# Changing a minibinder against a bacterial aldoketomutase

The target is a bacterial aldoketomutase.

Target sequence: MKYLHTMVRITNIEDSLRFYRDGLGLEEVRRSENEKGRYTLIFLRAPGDEGGEVELTYNWDPETYGGGRNFGHLAYRVKDIYALCAHLQGMGVTINRPPRDGHMAFVRSPDGISIELIQDGRLDPQEPWASMPNTGSW

Starting binder: QREYVFRTGSPYARRLYRYAYAFYEAAKRFARARGMSEEDAERYARRFLRQYARNNPDFSEDAIEAFLRWLESQ

Here is the predicted structure of the unmutated complex.
């Protein structure tokens, strides 16, 4: 058995690629369209990873998606959580749970998918993140 | 030295410059990790600070511009 991917639905391809590719730094590894099914699939993966893909499913007909309570989050190990959070903040992404201890943060995609960021190794607490309050839910 | 302003300023001014410097350095590290040249990383980090100041009432836009001028003089 081999894990392949987790699928999430999206409402806008450009907004999602701005978040997942430009924001998080994931790479697009393949894309396809299904004209009969009326959808586009986009598969992203962290650079240098052999697996752990996220599948973005764009249905061509407009839909509204709810989060629910059951599904939790995707998680990524990151090289410098402060650098990444600064970049995301500069893009206008809300840091729902800031990396106050330098170890972990939560953000959400444009469609509300919860993303956990986990620091690889240890960083000391650093302002302004050490004093930053939570915002919203994750 | 970057520390001179931090040593001689008021407690309020020192805290503000420390935050601006932390964000500026973090934004530069991000830009360099994404393969930007030092020149492009510098532009990216300055743009970040200006945008953050516009959207954050705890940061003065005038103080951020003063900080950026100080960086240019180093």
């Amino acid at each position: 058995m081999k894990y392949l991917h987790t699928m999430v639905r999206i409402t806008n391809i450009e907004d999602s690629l701005r978040f997942y590719r430009d924001g998080l730094g994931l790479e697009e590894v393949r894309r396809s369209e299904n004209e009969k099914g009326r959808y586009t699939l986009i598969f992203l993966r962290a650079p240098g990873d052999e697996g752990g893909e996220v599948e973005l499913t764009y249905n061509w007909d407009p839909e509204t998606y709810g989060g629910g309570r059951n599904f939790g989050h995707l998680a990524y190990r990151v090289k410098d959580i402060y650098a990444l959070c600064a970049h995301l903040q500069g893009m206008g992404v809300t840091i729902n749970r800031p990396p106050r201890d330098g170890h972990m943060a939560f953000v959400r995609s444009p469609d509300g998918i919860s993303i956990e960021l986990i620091q690889d190794g240890r960083l000391d607490p650093q302002e302004p993140w050490a004093s930053m309050p939570n915002t919203g839910s994750w | 030295q970057r520390e001179y302003v931090f040593r001689t300023g008021s407690p309020y001014a020192r805290r503000l410059y420390r935050y601006a410097y932390a964000f500026y350095e973090a934004a530069k590290r991000f830009a360099r990790a994404r393969g930007m040249s030092e020149e492009d990383a510098e532009r990216y980090a300055r743009r970040f600070l200006r945008q953050y100041a516009r959207n954050n009432p705890d940061f003065s836009e005038d103080a951020i511009e003063a900080f950026l001028r100080w960086l240019e003089s180093q």

All structures here are computer models, and the effects on binding are predicted from those models rather than measured.

## The binder's second helix and its neighbor

Round 1 changes A to G at position 22, in the binder's second helix. The starting design has no reliable docked position, so A22 has no assignable contacts. The variant outperforms it in silico and becomes the reference, the best design so far, on which subsequent changes are made. G22 only grazes target Q126, E127, P128 and W129. Losing the methyl group may let the helix approach this stretch more closely.

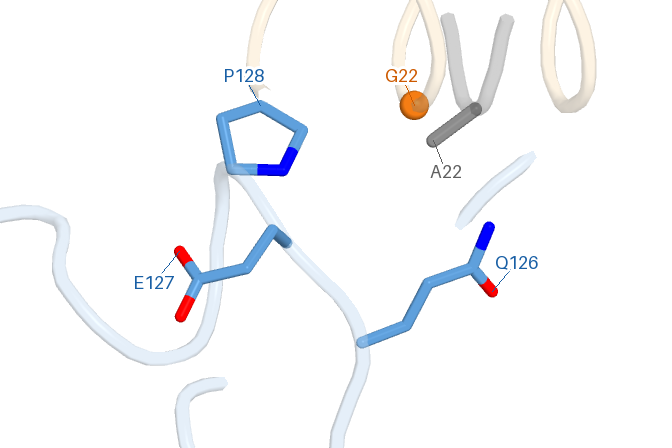
A to G at position 22 near target Q126, E127 and P128, with the old side chain gray, the new one orange and target residues blue. Here and below, any dashes link polar atoms that lie close in one sampled model; some don't hold up in repeat predictions, and the text doesn't count them.

Round 2 tries F to M at position 30, where the ring rests on target A83, L84 and H87. Predicted affinity falls sharply. The model no longer places the binder with confidence. Methionine is hydrophobic too, but its flexible chain probably cannot replace a flat ring against this target helix.

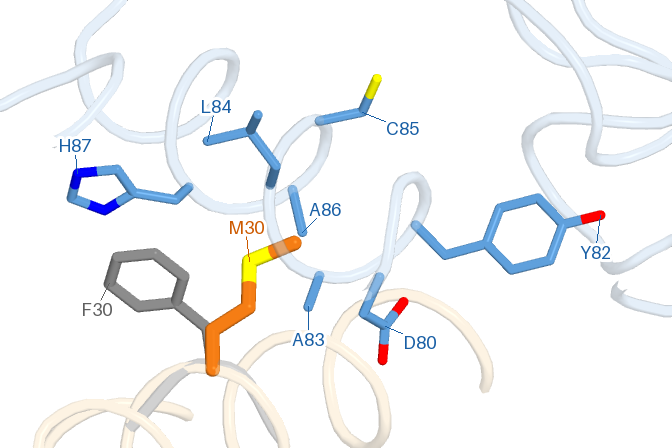
F to M at position 30, overlaid on the reference pose, with target D80 and Y82 through H87.

Round 3 makes A to Y at position 26, whose methyl group sits against target Y82 and W129. The variant underperforms badly in silico. No dependable pose emerges, plausibly because tyrosine needs more room than those aromatic residues leave.

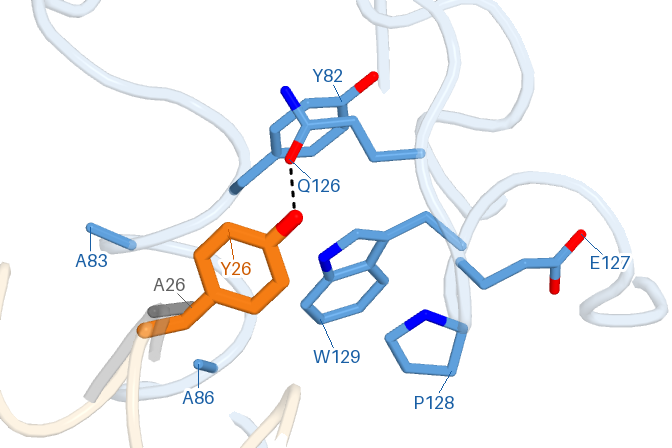
A to Y at position 26, with target Y82, A83, A86 and Q126 through W129.

Round 4 combines F to I at position 23 with Y to E at position 44, in the third helix. F23 lies against target Q89, P128 and W129, while Y44 hydrogen-bonds to target H87. The pair is predicted to diminish binding severely. The docking becomes uncertain, and with both rings gone at once, neither change can be singled out.

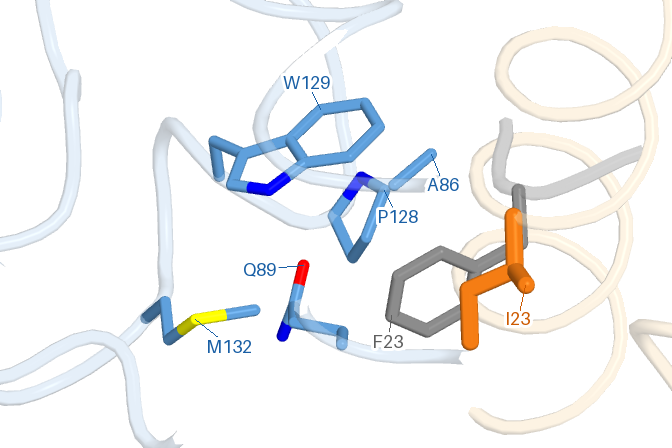
F to I at position 23, overlaid on the reference pose, with target A86, Q89, P128, W129 and M132.

Round 5 tests F to Y at position 30, again the ring on target A83, L84 and H87. Predicted affinity holds about level, and the reference keeps F30. Tyrosine retains the packing on A83 and H87, loses L84 and adds a hydrogen bond to H87. Alongside the methionine result, this suggests that the aromatic ring is what matters.

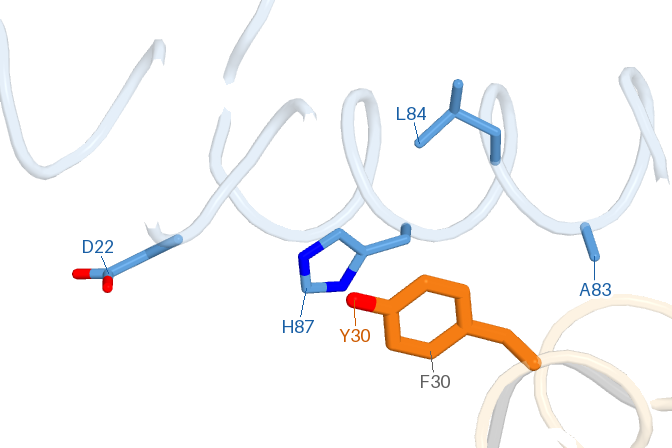
F to Y at position 30, with target D22, A83, L84 and H87.

## Facing the target's 126–129 stretch

Round 6 pairs R to H at position 18 with G to H at position 22. R18 leans on target E127, and G22 skims Q126 through W129. Predicted affinity falls steeply. The binder has no convincing placement. A ring could crowd the close approach at position 22, though the changes are not separated here.

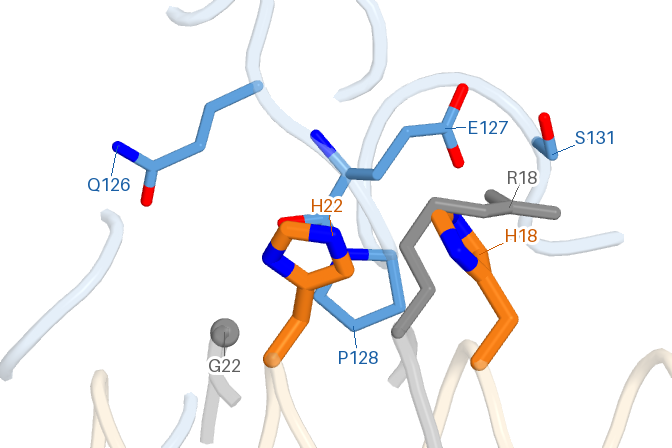
R to H at position 18 and G to H at position 22, with target Q126, E127, P128 and S131.

Round 7 makes Y to A at position 19, where tyrosine lies across target E127 and P128. This is predicted to boost binding, and the variant becomes the reference. A19 keeps only the P128 contact. Perhaps the large ring hinders seating, while a methyl group is enough to meet the proline.

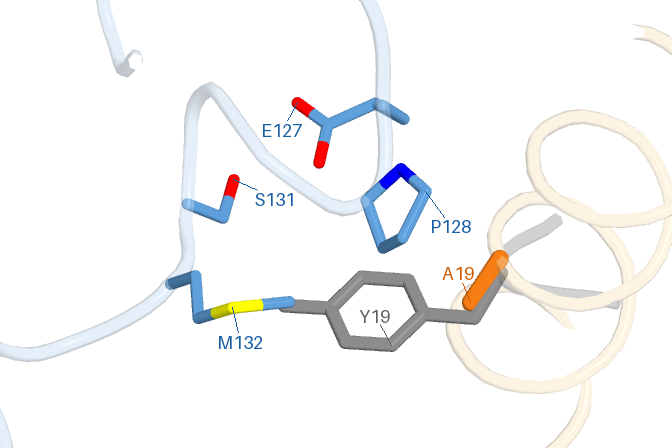
Y to A at position 19, with target E127, P128, S131 and M132.

## Around target A86, Q89 and G90

Round 8 combines F to I at position 23 with F to A at position 48, in the third helix. F23 now touches target A86, Q89, P128 and W129, and F48 touches A86 and G90. The variant outperforms the reference in silico, and both changes carry forward.

I23 reaches only P128 and W129, while the backbone of A48 hydrogen-bonds to target Q89. Binder Y44 gains packing on target H87, binder Q51 meets target G90, and binder R34 hydrogen-bonds to the backbone of target D22. Binder A26 loses target W129, and binder Y52 stops packing on Q89. The helices seem to settle differently with less bulk, but this round alone cannot divide the credit.

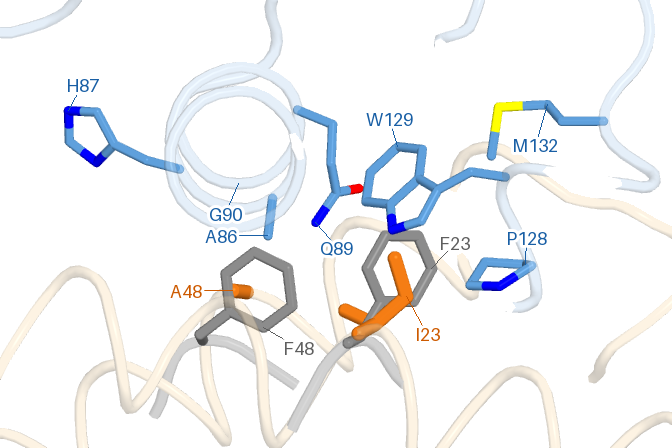
F to I at position 23 and F to A at position 48, with target A86, H87, Q89, G90, P128, W129 and M132.

## The binder's fourth helix

Round 9 tries A to L at position 63, which has no lasting contact with the target. Predicted affinity is essentially unchanged, so A63 stays. Leucine makes no stable contact either, as might be expected away from the interface.

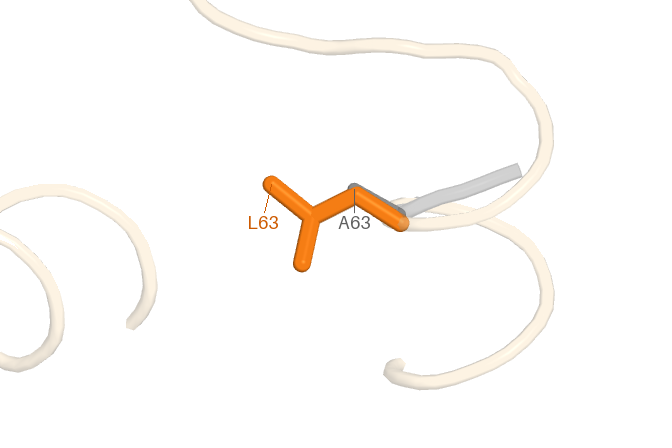
A to L at position 63, with no target residue near enough to draw.

## Beside target E127 and P128

Round 10 changes R to N at position 18, next to target E127. The variant performs on par with the reference in silico and is not adopted. N18 still lies against E127, which suggests that a positive charge is not essential here.

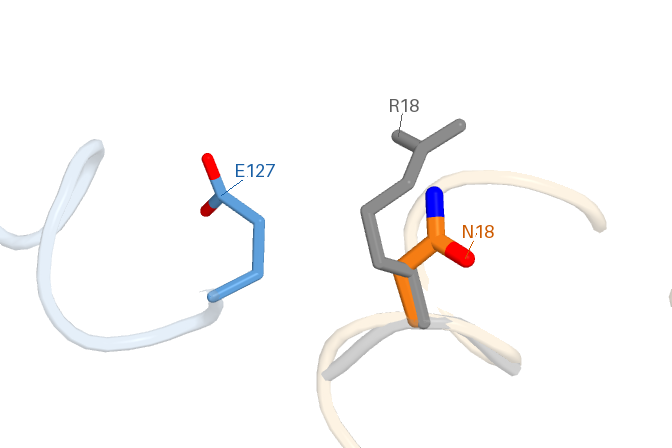
R to N at position 18, with target E127.

Round 11 joins R to K at position 18 with A to I at position 19, positions that touch target E127 and P128 respectively. Together they are predicted to diminish binding greatly. K18 has no persistent contact, I19 stays on P128, and binder Y52 regains packing on target Q89. A preference for a small residue at 19 would fit the tyrosine result, but the lost E127 contact could also contribute.

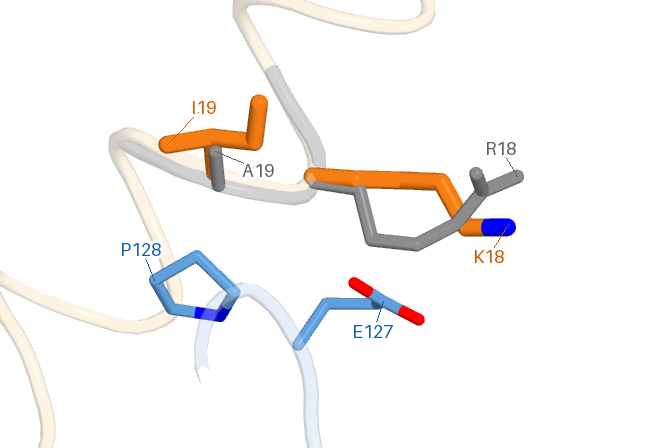
R to K at position 18 and A to I at position 19, with target E127 and P128.

## Between target Y82 and W129

Round 12 makes A to L at position 26, where alanine currently touches target Y82. Predicted affinity falls a long way. The binder adopts a different pose, with L26 against target A86, Q89, P128, W129 and M132. Leucine probably does not fit the original site, and its broader contacts come with a poorer overall arrangement.

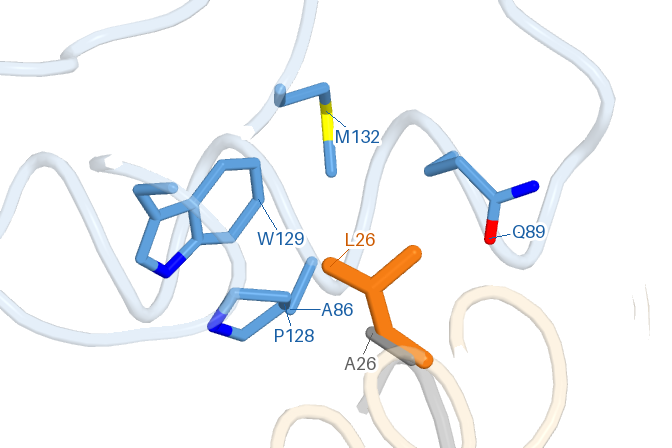
A to L at position 26, with the reference binder overlaid on the new pose and target A86, Q89, P128, W129 and M132.

Round 13 tries A to R at position 26, replacing the same methyl group beside target Y82. The variant underperforms heavily in silico. It has no trustworthy pose. Aromatic, aliphatic and charged replacements all fare poorly here, so size is the likely common cause.

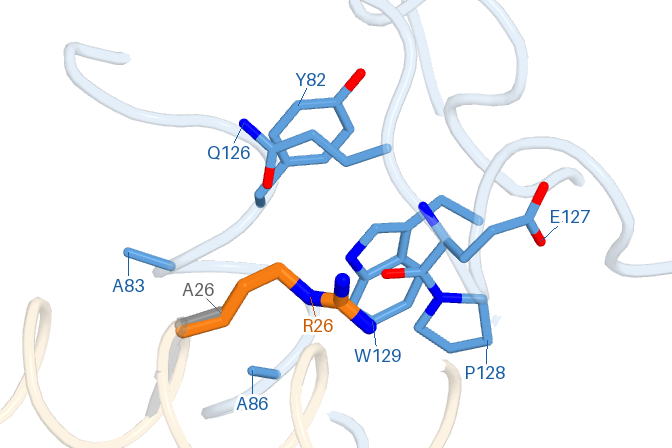
A to R at position 26, overlaid on the reference pose, with target Y82, A83, A86 and Q126 through W129.

## The patch from target A86 to W129

Round 14 makes I to F at position 23, where isoleucine touches target P128 and W129. Predicted affinity rises, and this becomes the reference. The ring reaches A86 and Q89 as well. Binder G22 gains a backbone hydrogen bond to target Q126, binder A26 recovers target W129, and binder Y52 packs on Q89 again. Binder Y44 stops packing on target H87, and binder A48 and Y52 lose their backbone hydrogen bonds to Q89.

Phenylalanine seems to span this patch better than isoleucine. Restoring it also isolates F to A at position 48 as the useful part of round 8, perhaps because it relieves crowding against the target helix.

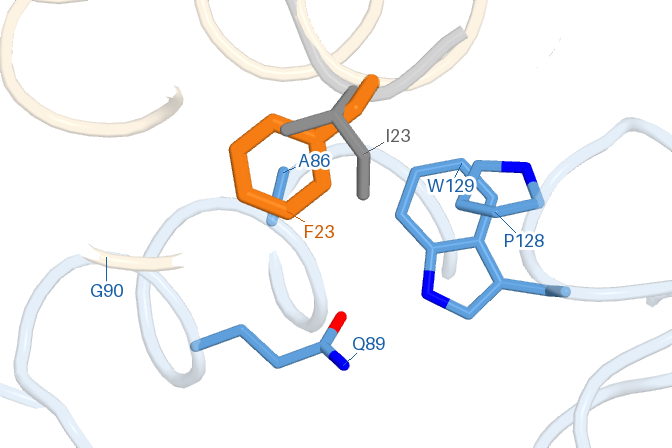
I to F at position 23, with target A86, Q89, G90, P128 and W129.

Round 15 tests F to Q at position 23, replacing the ring that spans target A86, Q89, P128 and W129. This is predicted to diminish binding. Q23 hydrogen-bonds to Q89 and stays on P128 and W129, but leaves A86. Binder G22 loses its bond to target Q126, and binder Y52 loses target P128 and M132. The new polar contact apparently cannot repay the lost packing.

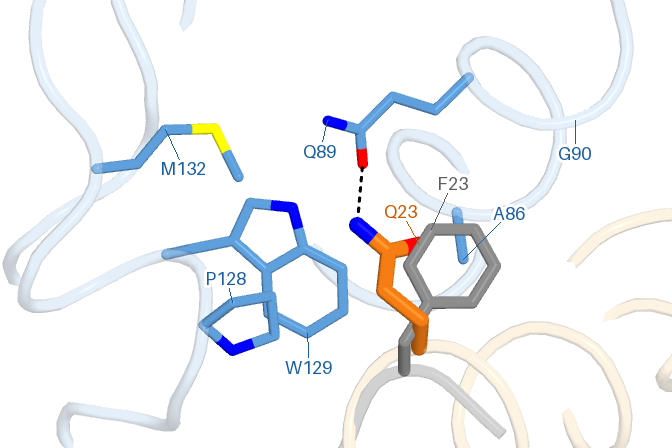
F to Q at position 23, with target A86, Q89, G90, P128, W129 and M132.

## The contact with target H87

Round 16 changes Y to F at position 44, which hydrogen-bonds to target H87. Predicted affinity falls drastically. F44 instead lies on target E127 and P128, implying a shifted binder. Binder G22 loses its bond to target Q126, and binder Y52 leaves P128 and M132. The tyrosine hydroxyl probably helps fix the orientation, so its removal may also contribute to the round 4 result.

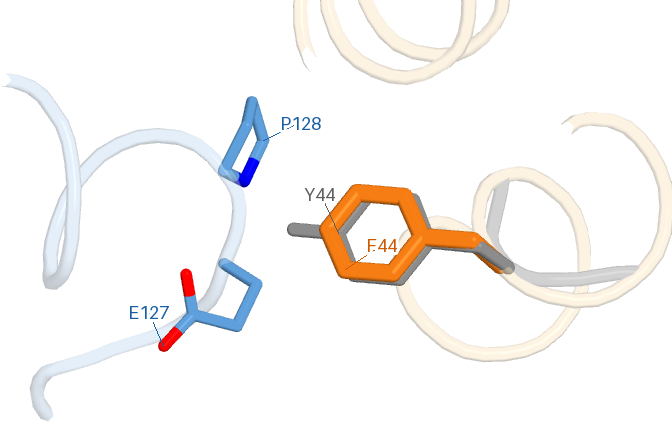
Y to F at position 44, with the reference binder overlaid on the new pose and target E127 and P128.

## The interface as a whole

The best design is the round 14 variant, carrying Y to A at position 19, A to G at position 22 and F to A at position 48. It far outperforms the start in silico and has a confidently modelled interface.

Final binder: QREYVFRTGSPYARRLYRAAYGFYEAAKRFARARGMSEEDAERYARRALRQYARNNPDFSEDAIEAFLRWLESQ

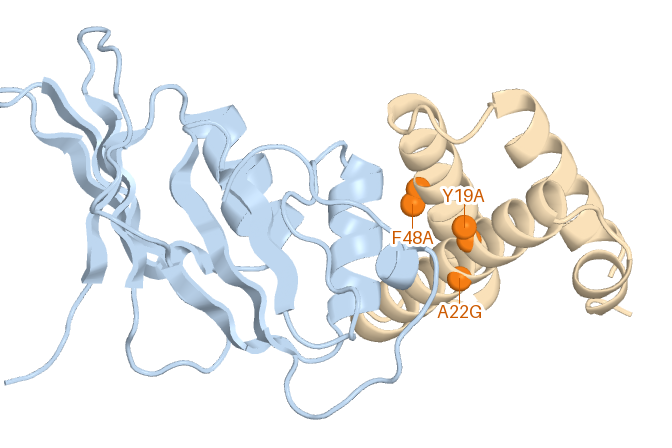
The final complex, with the target pale blue, the binder pale orange and side chains that differ from the start as orange spheres.

The predictions favor aromatic anchors with small residues around them. Binder position 23 prefers phenylalanine across target A86, Q89, P128 and W129. Position 30 takes phenylalanine or tyrosine against target A83 and H87, and position 44 prefers tyrosine, whose hydroxyl can bond to H87. Glycine suits position 22, where the backbone meets target Q126, and alanine suits 19, 26 and 48.

Binder position 18 accepts arginine or asparagine beside target E127. In the model, binder R29 forms a salt bridge with target D80, binder Q51 rests on target G90, and binder Y52 covers target Q89, P128 and M132, though none of these binder positions is varied.

The predictions argue against enlarging position 26, placing large rings at 19 or 48, giving up the rings at 23 or 30, and removing the hydroxyl at 44.